# A nanobody against an Hpt domain protein

A bulky tryptophan sits on one helix of the target, an Hpt domain-containing protein from *Poseidonocella sedimentorum*, in a site that mixes nonpolar side chains with glutamates. The binder is a 112-residue nanobody. All structures and binding effects here come from computation, not laboratory measurement.

Target sequence: MGKVSELRRTECAGLEAAPLEILTRVLDPYQAEEVLCNALEELAVRLGHLERICAARDEAGIRMAASGVSKVAGRLGMIRLVQVAGDLQQSLSNDDQVARAAIEARLMRLGEASLMAFWERQEYGC

Starting nanobody: EVQLVESGGGLVQAGGSLRLSCVASGIWSKMLRMAWYRQPPGNERDWVATIRLRRKQYADSVKGRFTVSRDNAKNTLYLQMNSLEPEDTATYYCWDVVTGIWGQGTLVTVSS

Numbering is sequential along each chain and follows no antibody scheme. Each variant is made from, and compared with, the best design so far, called the template. Mutations are always in the binder.

## CDR1 and the nonpolar surface

What happens when Met31Phe is paired with Gly100Lys? Met31, in CDR1, only grazes the target's Trp119, and Gly100, in CDR3, has no lasting contact. The pair is predicted to strengthen binding, and this variant becomes the template. Phe31 lies against the target's Ala44, Glu112, Leu115, Met116 and Trp119, while Lys100 stays clear. The ring plausibly fills a largely nonpolar pocket, though neither mutation is tested alone.

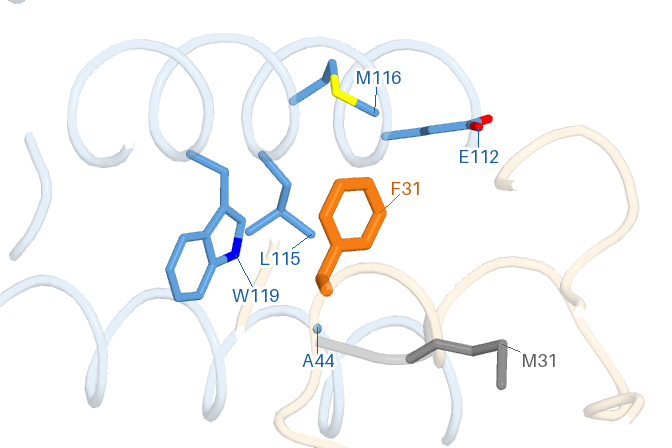
Met31Phe by the target's Ala44, Leu115, Met116 and Trp119, with the old binder laid onto the new pose, the old side chain gray, the new one orange and target residues blue. Each close-up shows one of several predicted models, with close polar atoms joined by dashes; the discussion ignores those that don't recur across predictions.

How do Phe31Tyr and Arg52Tyr fare together? Phe31 occupies that pocket. Arg52, in CDR2, forms salt bridges with the target's Glu34 and Glu41, hydrogen-bonds to Asn38, and touches Cys37 and Trp119. Predicted affinity is much lower. Tyr31 loses Ala44 and Glu112, and Tyr52 cannot form the salt bridges. Either change could be responsible.

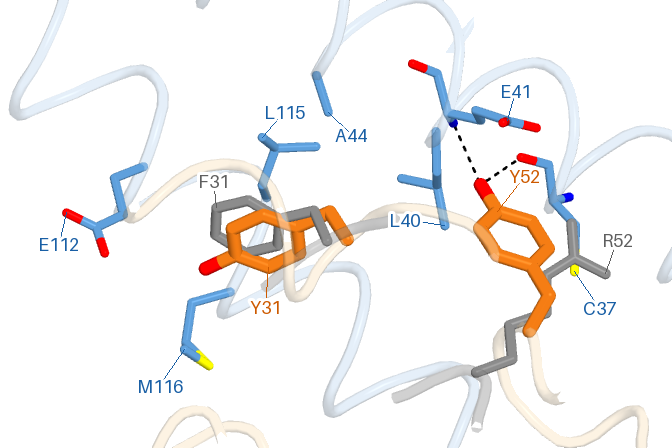
Phe31Tyr and Arg52Tyr among the target's Cys37, Glu41, Ala44, Leu115 and Met116.

What about Trp28Phe with Phe31Pro? Near Phe31 and its pocket, the binder's Trp28 covers the target's Leu47, Gly48, Met108, Gly111, Glu112 and Leu115 and hydrogen-bonds to Glu51. This variant is far less likely to bind, by the model. Phe28, which has no ring NH, loses Glu51 as well as Leu115, and Pro31 makes no stable contact. Both losses probably contribute.

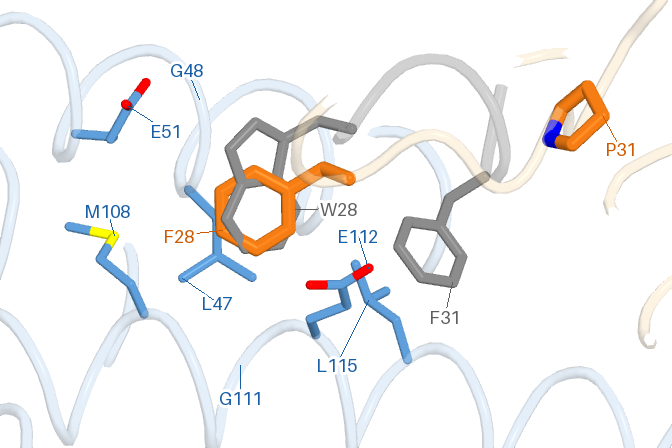
Trp28Phe and Phe31Pro with the target's Leu47, Glu51, Met108, Glu112 and Leu115.

## The acidic patch

What does Arg52Tyr do alone? It replaces the arginine that links the target's Glu34, Asn38 and Glu41, and is expected to hurt badly. Tyr52 rests on Cys37 and Glu41 and hydrogen-bonds to the Cys37 backbone, but a neutral ring seems a poor substitute for a positive charge between carboxylates.

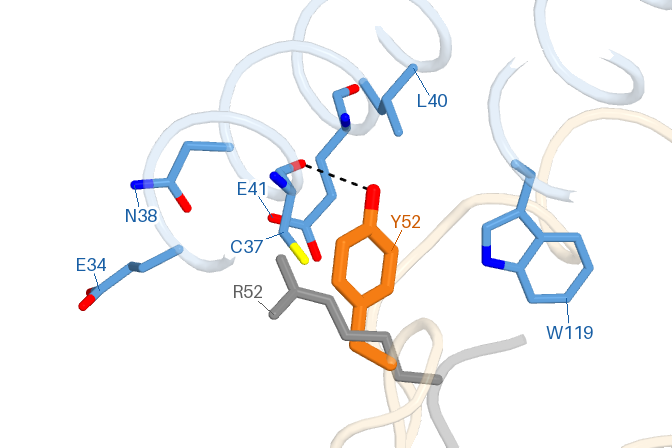
Arg52Tyr beside the target's Glu34, Cys37, Asn38 and Glu41.

What is the effect of Val98Arg in CDR3? Val98 sits against the target's Glu41. The mutation is expected to reduce affinity. Arg98 merely brushes the target's Asn38, Glu41, Glu42 and Val45, so it appears to give up a snug contact without gaining a salt bridge.

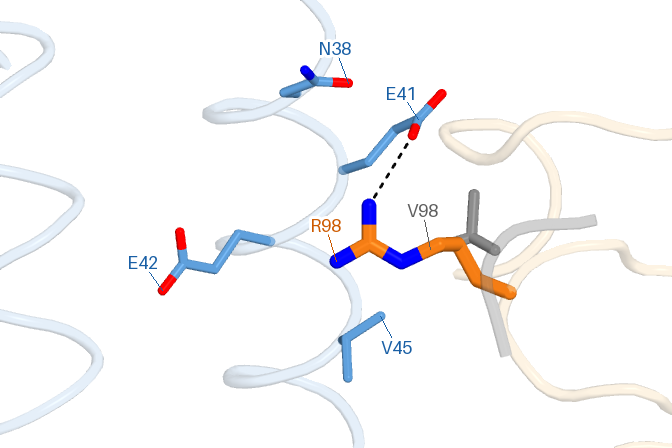
Val98Arg near the target's Asn38, Glu41, Glu42 and Val45.

How does Arg52Lys compare? Lysine keeps the charge with which Arg52 engages the target's Glu34 and Glu41. The swap is predicted to weaken binding sharply. Lys52 only skims the target's Glu33, Cys37 and Trp119, and both salt bridges and the Asn38 hydrogen bond disappear. Arginine's longer reach and broad guanidinium group probably let it hold several partners at once.

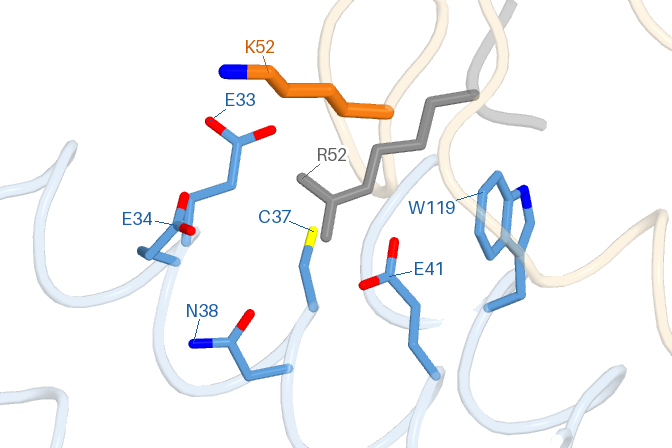
Arg52Lys with the target's Glu33, Glu34, Cys37, Glu41 and Trp119.

What comes of combining Phe31Tyr with Arg52Met? These replace the ring against the target's Leu115, Met116 and Trp119 and the charge between Glu34 and Glu41. The variant is much less likely to bind, by the model. No reliable pose emerges, so contacts cannot explain the result.

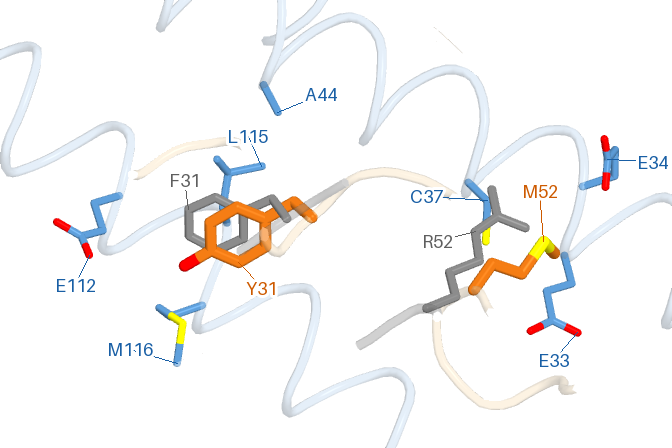
Phe31Tyr and Arg52Met with the target's Glu34, Cys37, Ala44, Leu115 and Met116.

And Arg52Leu? A branched hydrocarbon replaces the arginine paired with the target's Glu34 and Glu41. Predicted affinity is lower. Leu52 touches Cys37 and Glu41 but makes no polar bonds, which likely accounts for the drop. The contacts do not show why it costs less than lysine or tyrosine.

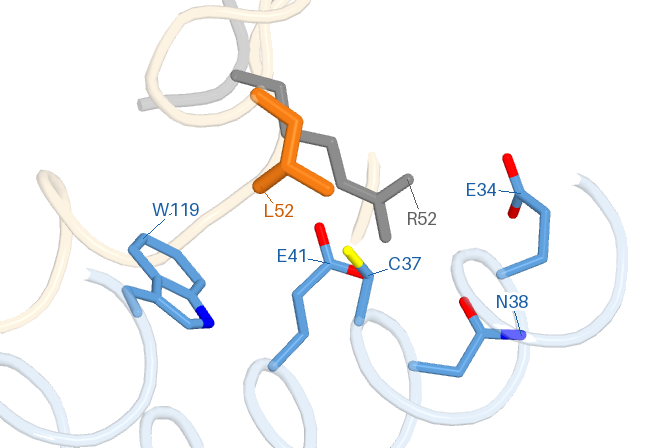
Arg52Leu near the target's Glu34, Cys37, Asn38 and Glu41.

What if Arg52Val accompanies Leu53Val? Next to the salt-bridging Arg52, the binder's Leu53 leans on the target's Trp119 and Glu123. Together the mutations are expected to reduce affinity greatly. Both valines reach only Trp119. The lost salt bridges are a likely cause, although the shorter residue 53 may add to the damage.

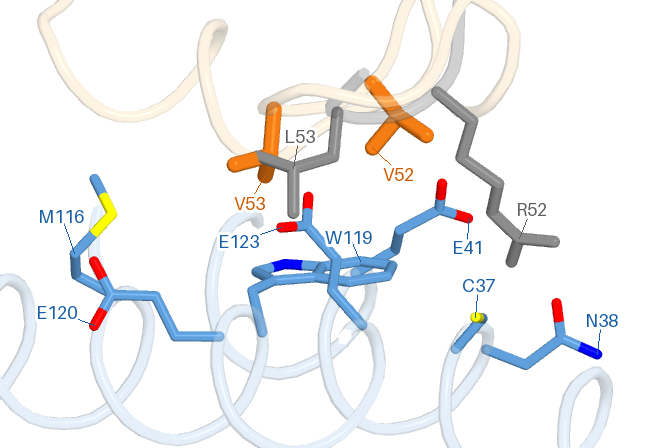
Arg52Val and Leu53Val by the target's Cys37, Glu41, Trp119 and Glu123.

## Around the target's Glu112, Glu41 and Val45

What does Ile27Gly do to CDR1? Ile27 rests against the target's Glu112. Removing its side chain is expected to hurt. Gly27 has no persistent contact, and the binder's neighbouring Trp28 loses the target's Met108, perhaps because glycine loosens the loop.

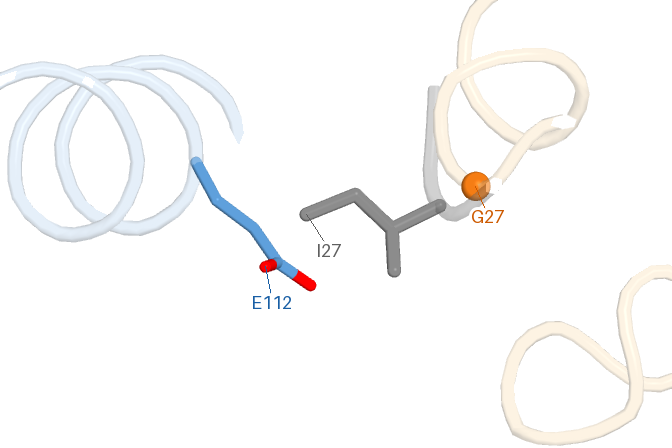
Ile27Gly beside the target's Glu112.

How does Arg33Tyr turn out? Arg33, in CDR1, holds the target's Glu41 through a salt bridge and a backbone hydrogen bond. The mutation is predicted to weaken binding. Tyr33 touches Glu41 but makes neither bond, and the binder's Phe31 loses the target's Ala44, Glu112 and Leu115. Arg33 may therefore help seat the loop as well as supply charge.

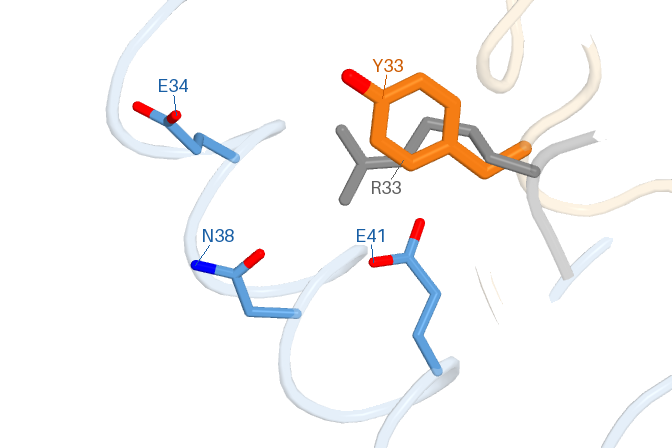
Arg33Tyr near the target's Glu34, Asn38 and Glu41.

What follows from Thr99Gln in CDR3? Thr99 hardly reaches the target's Val45. The mutation is expected to enhance affinity, and this variant becomes the template. Gln99 settles against Val45, and the binder's Trp28 gains the target's Ala44. The longer side chain probably closes a gap.

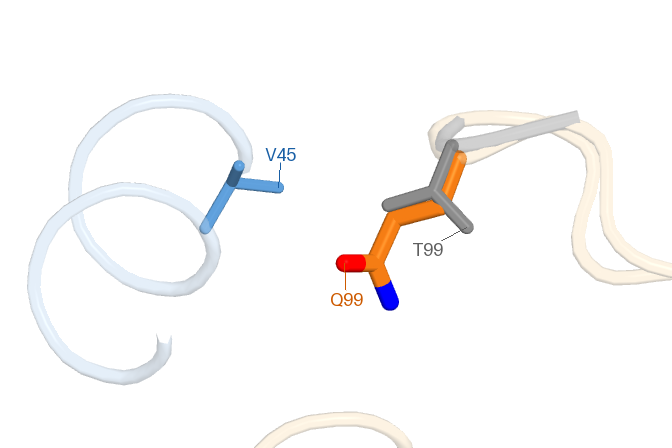
Thr99Gln beside the target's Val45.

How does Arg52Tyr behave in this template? Arg52 still bonds to the target's Glu34, Asn38 and Glu41 and touches Cys37. Predicted affinity is lower. Tyr52 again contacts Cys37 and Glu41, with a hydrogen bond to the Cys37 backbone, and the binder's Trp28 loses Ala44. The missing salt bridges remain the likely reason.

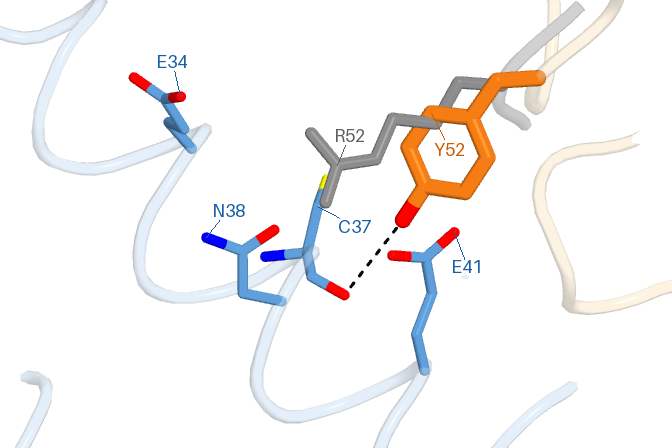
Arg52Tyr with the target's Glu34, Cys37, Asn38 and Glu41.

## Around the target's Trp119

What difference does Leu53Arg make? Leu53, in CDR2, now touches only the target's Trp119. Predicted affinity is about the same, and the template is retained. Arg53 keeps that contact and hydrogen-bonds to the Trp119 backbone, while the binder's Arg54 gains a main-chain hydrogen bond with the target's Cys126. The binder's Trp28 loses Ala44, so gains and losses may cancel.

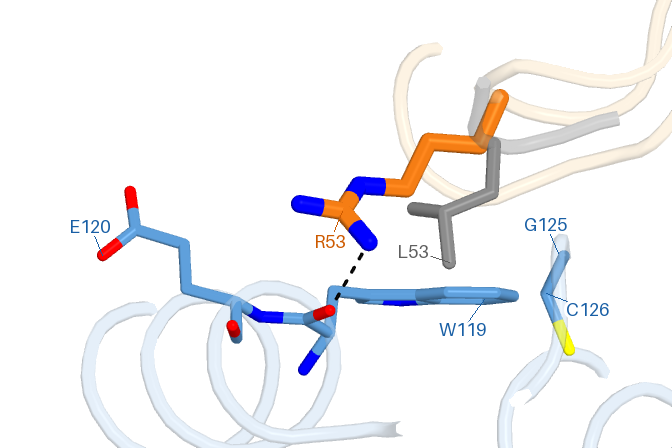
Leu53Arg by the target's Trp119, Glu120, Gly125 and Cys126.

What do Phe31Val and Arg33Lys do together? Phe31 fills the pocket beside the target's Trp119, and Arg33 has a backbone hydrogen bond with Glu41. The pair is expected to hurt considerably. Lys33 keeps that bond, but Val31 reaches only Leu115 and Trp119, and the binder's Leu32 and Gln99 lose the target's Val45. An underfilled pocket is plausible, though the mutations are not separated.

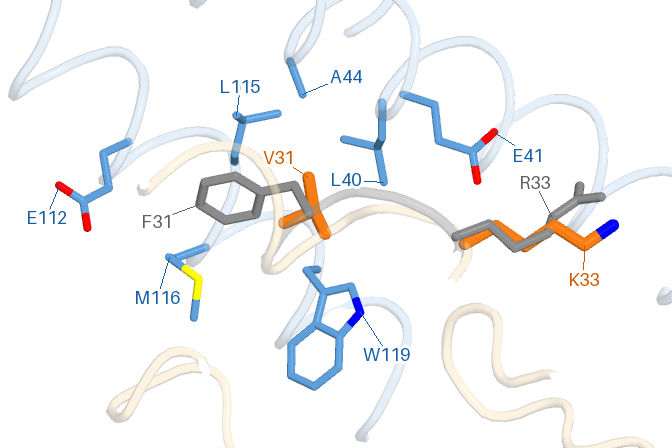
Phe31Val and Arg33Lys among the target's Glu41, Ala44, Leu115, Met116 and Trp119.

What about Ile27Pro with Leu53Tyr? Ile27 touches the target's Glu112, and Leu53 its Trp119. The combination is predicted to weaken binding greatly. Pro27 keeps its contact, and Tyr53 spreads over the target's Glu33, Cys37, Trp119, Gln122 and Glu123, hydrogen-bonding to the Gln122 backbone. However, the binder's Trp28 and Phe31 both lose Ala44, and Phe31 also loses Glu112. Either mutation might unseat CDR1, outweighing the added contacts.

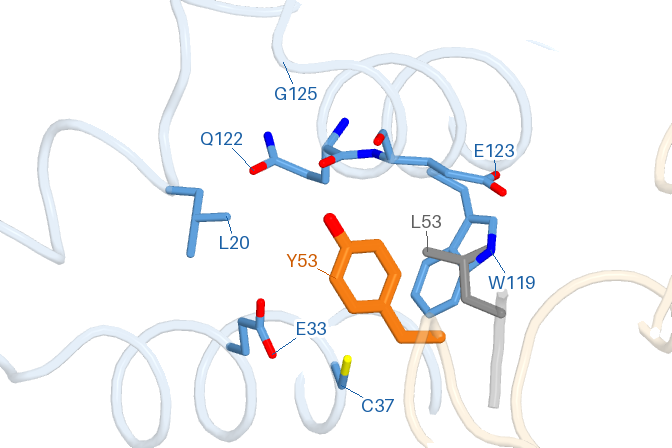
Leu53Tyr with the target's Glu33, Cys37, Trp119, Gln122 and Glu123.

## What the target wants from a binder

The best design carries Met31Phe, Thr99Gln and Gly100Lys. Its modelled interface is confident, and its predicted affinity is much higher than that of the starting nanobody.

Final nanobody: EVQLVESGGGLVQAGGSLRLSCVASGIWSKFLRMAWYRQPPGNERDWVATIRLRRKQYADSVKGRFTVSRDNAKNTLYLQMNSLEPEDTATYYCWDVVQKIWGQGTLVTVSS

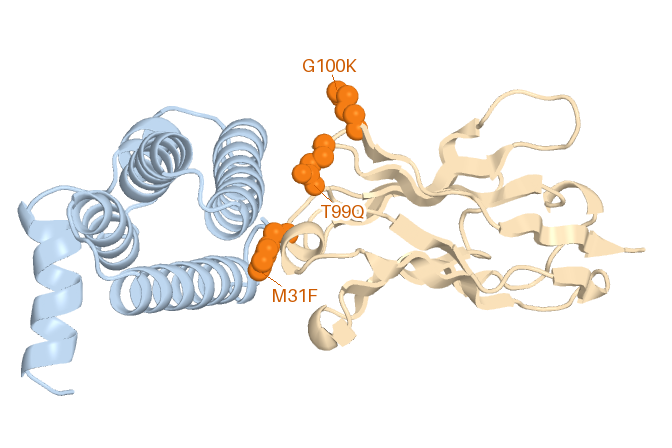
The final complex, with the target pale blue, the binder pale orange and side chains that differ from the start as orange spheres.

The predictions favor aromatic residues in CDR1: Phe31 against the target's Ala44, Leu115, Met116 and Trp119, and Trp28 across Leu47, Gly48 and Met108, bonded to Glu51. Their importance is inferred from contacts and paired mutations. The clearest preference is for arginine at binder position 52, where it joins the target's Glu34, Asn38 and Glu41.

Around these anchors, the predictions favor the binder's Ile27 against the target's Glu112, Arg33 and Val98 against Glu41, and Gln99 against Val45. Position 53 accepts leucine or arginine beside the target's Trp119. They argue against replacing Arg52, even with lysine, and against glycine at 27, tyrosine at 33, arginine at 98, or extra contacts that come at the expense of CDR1's fit.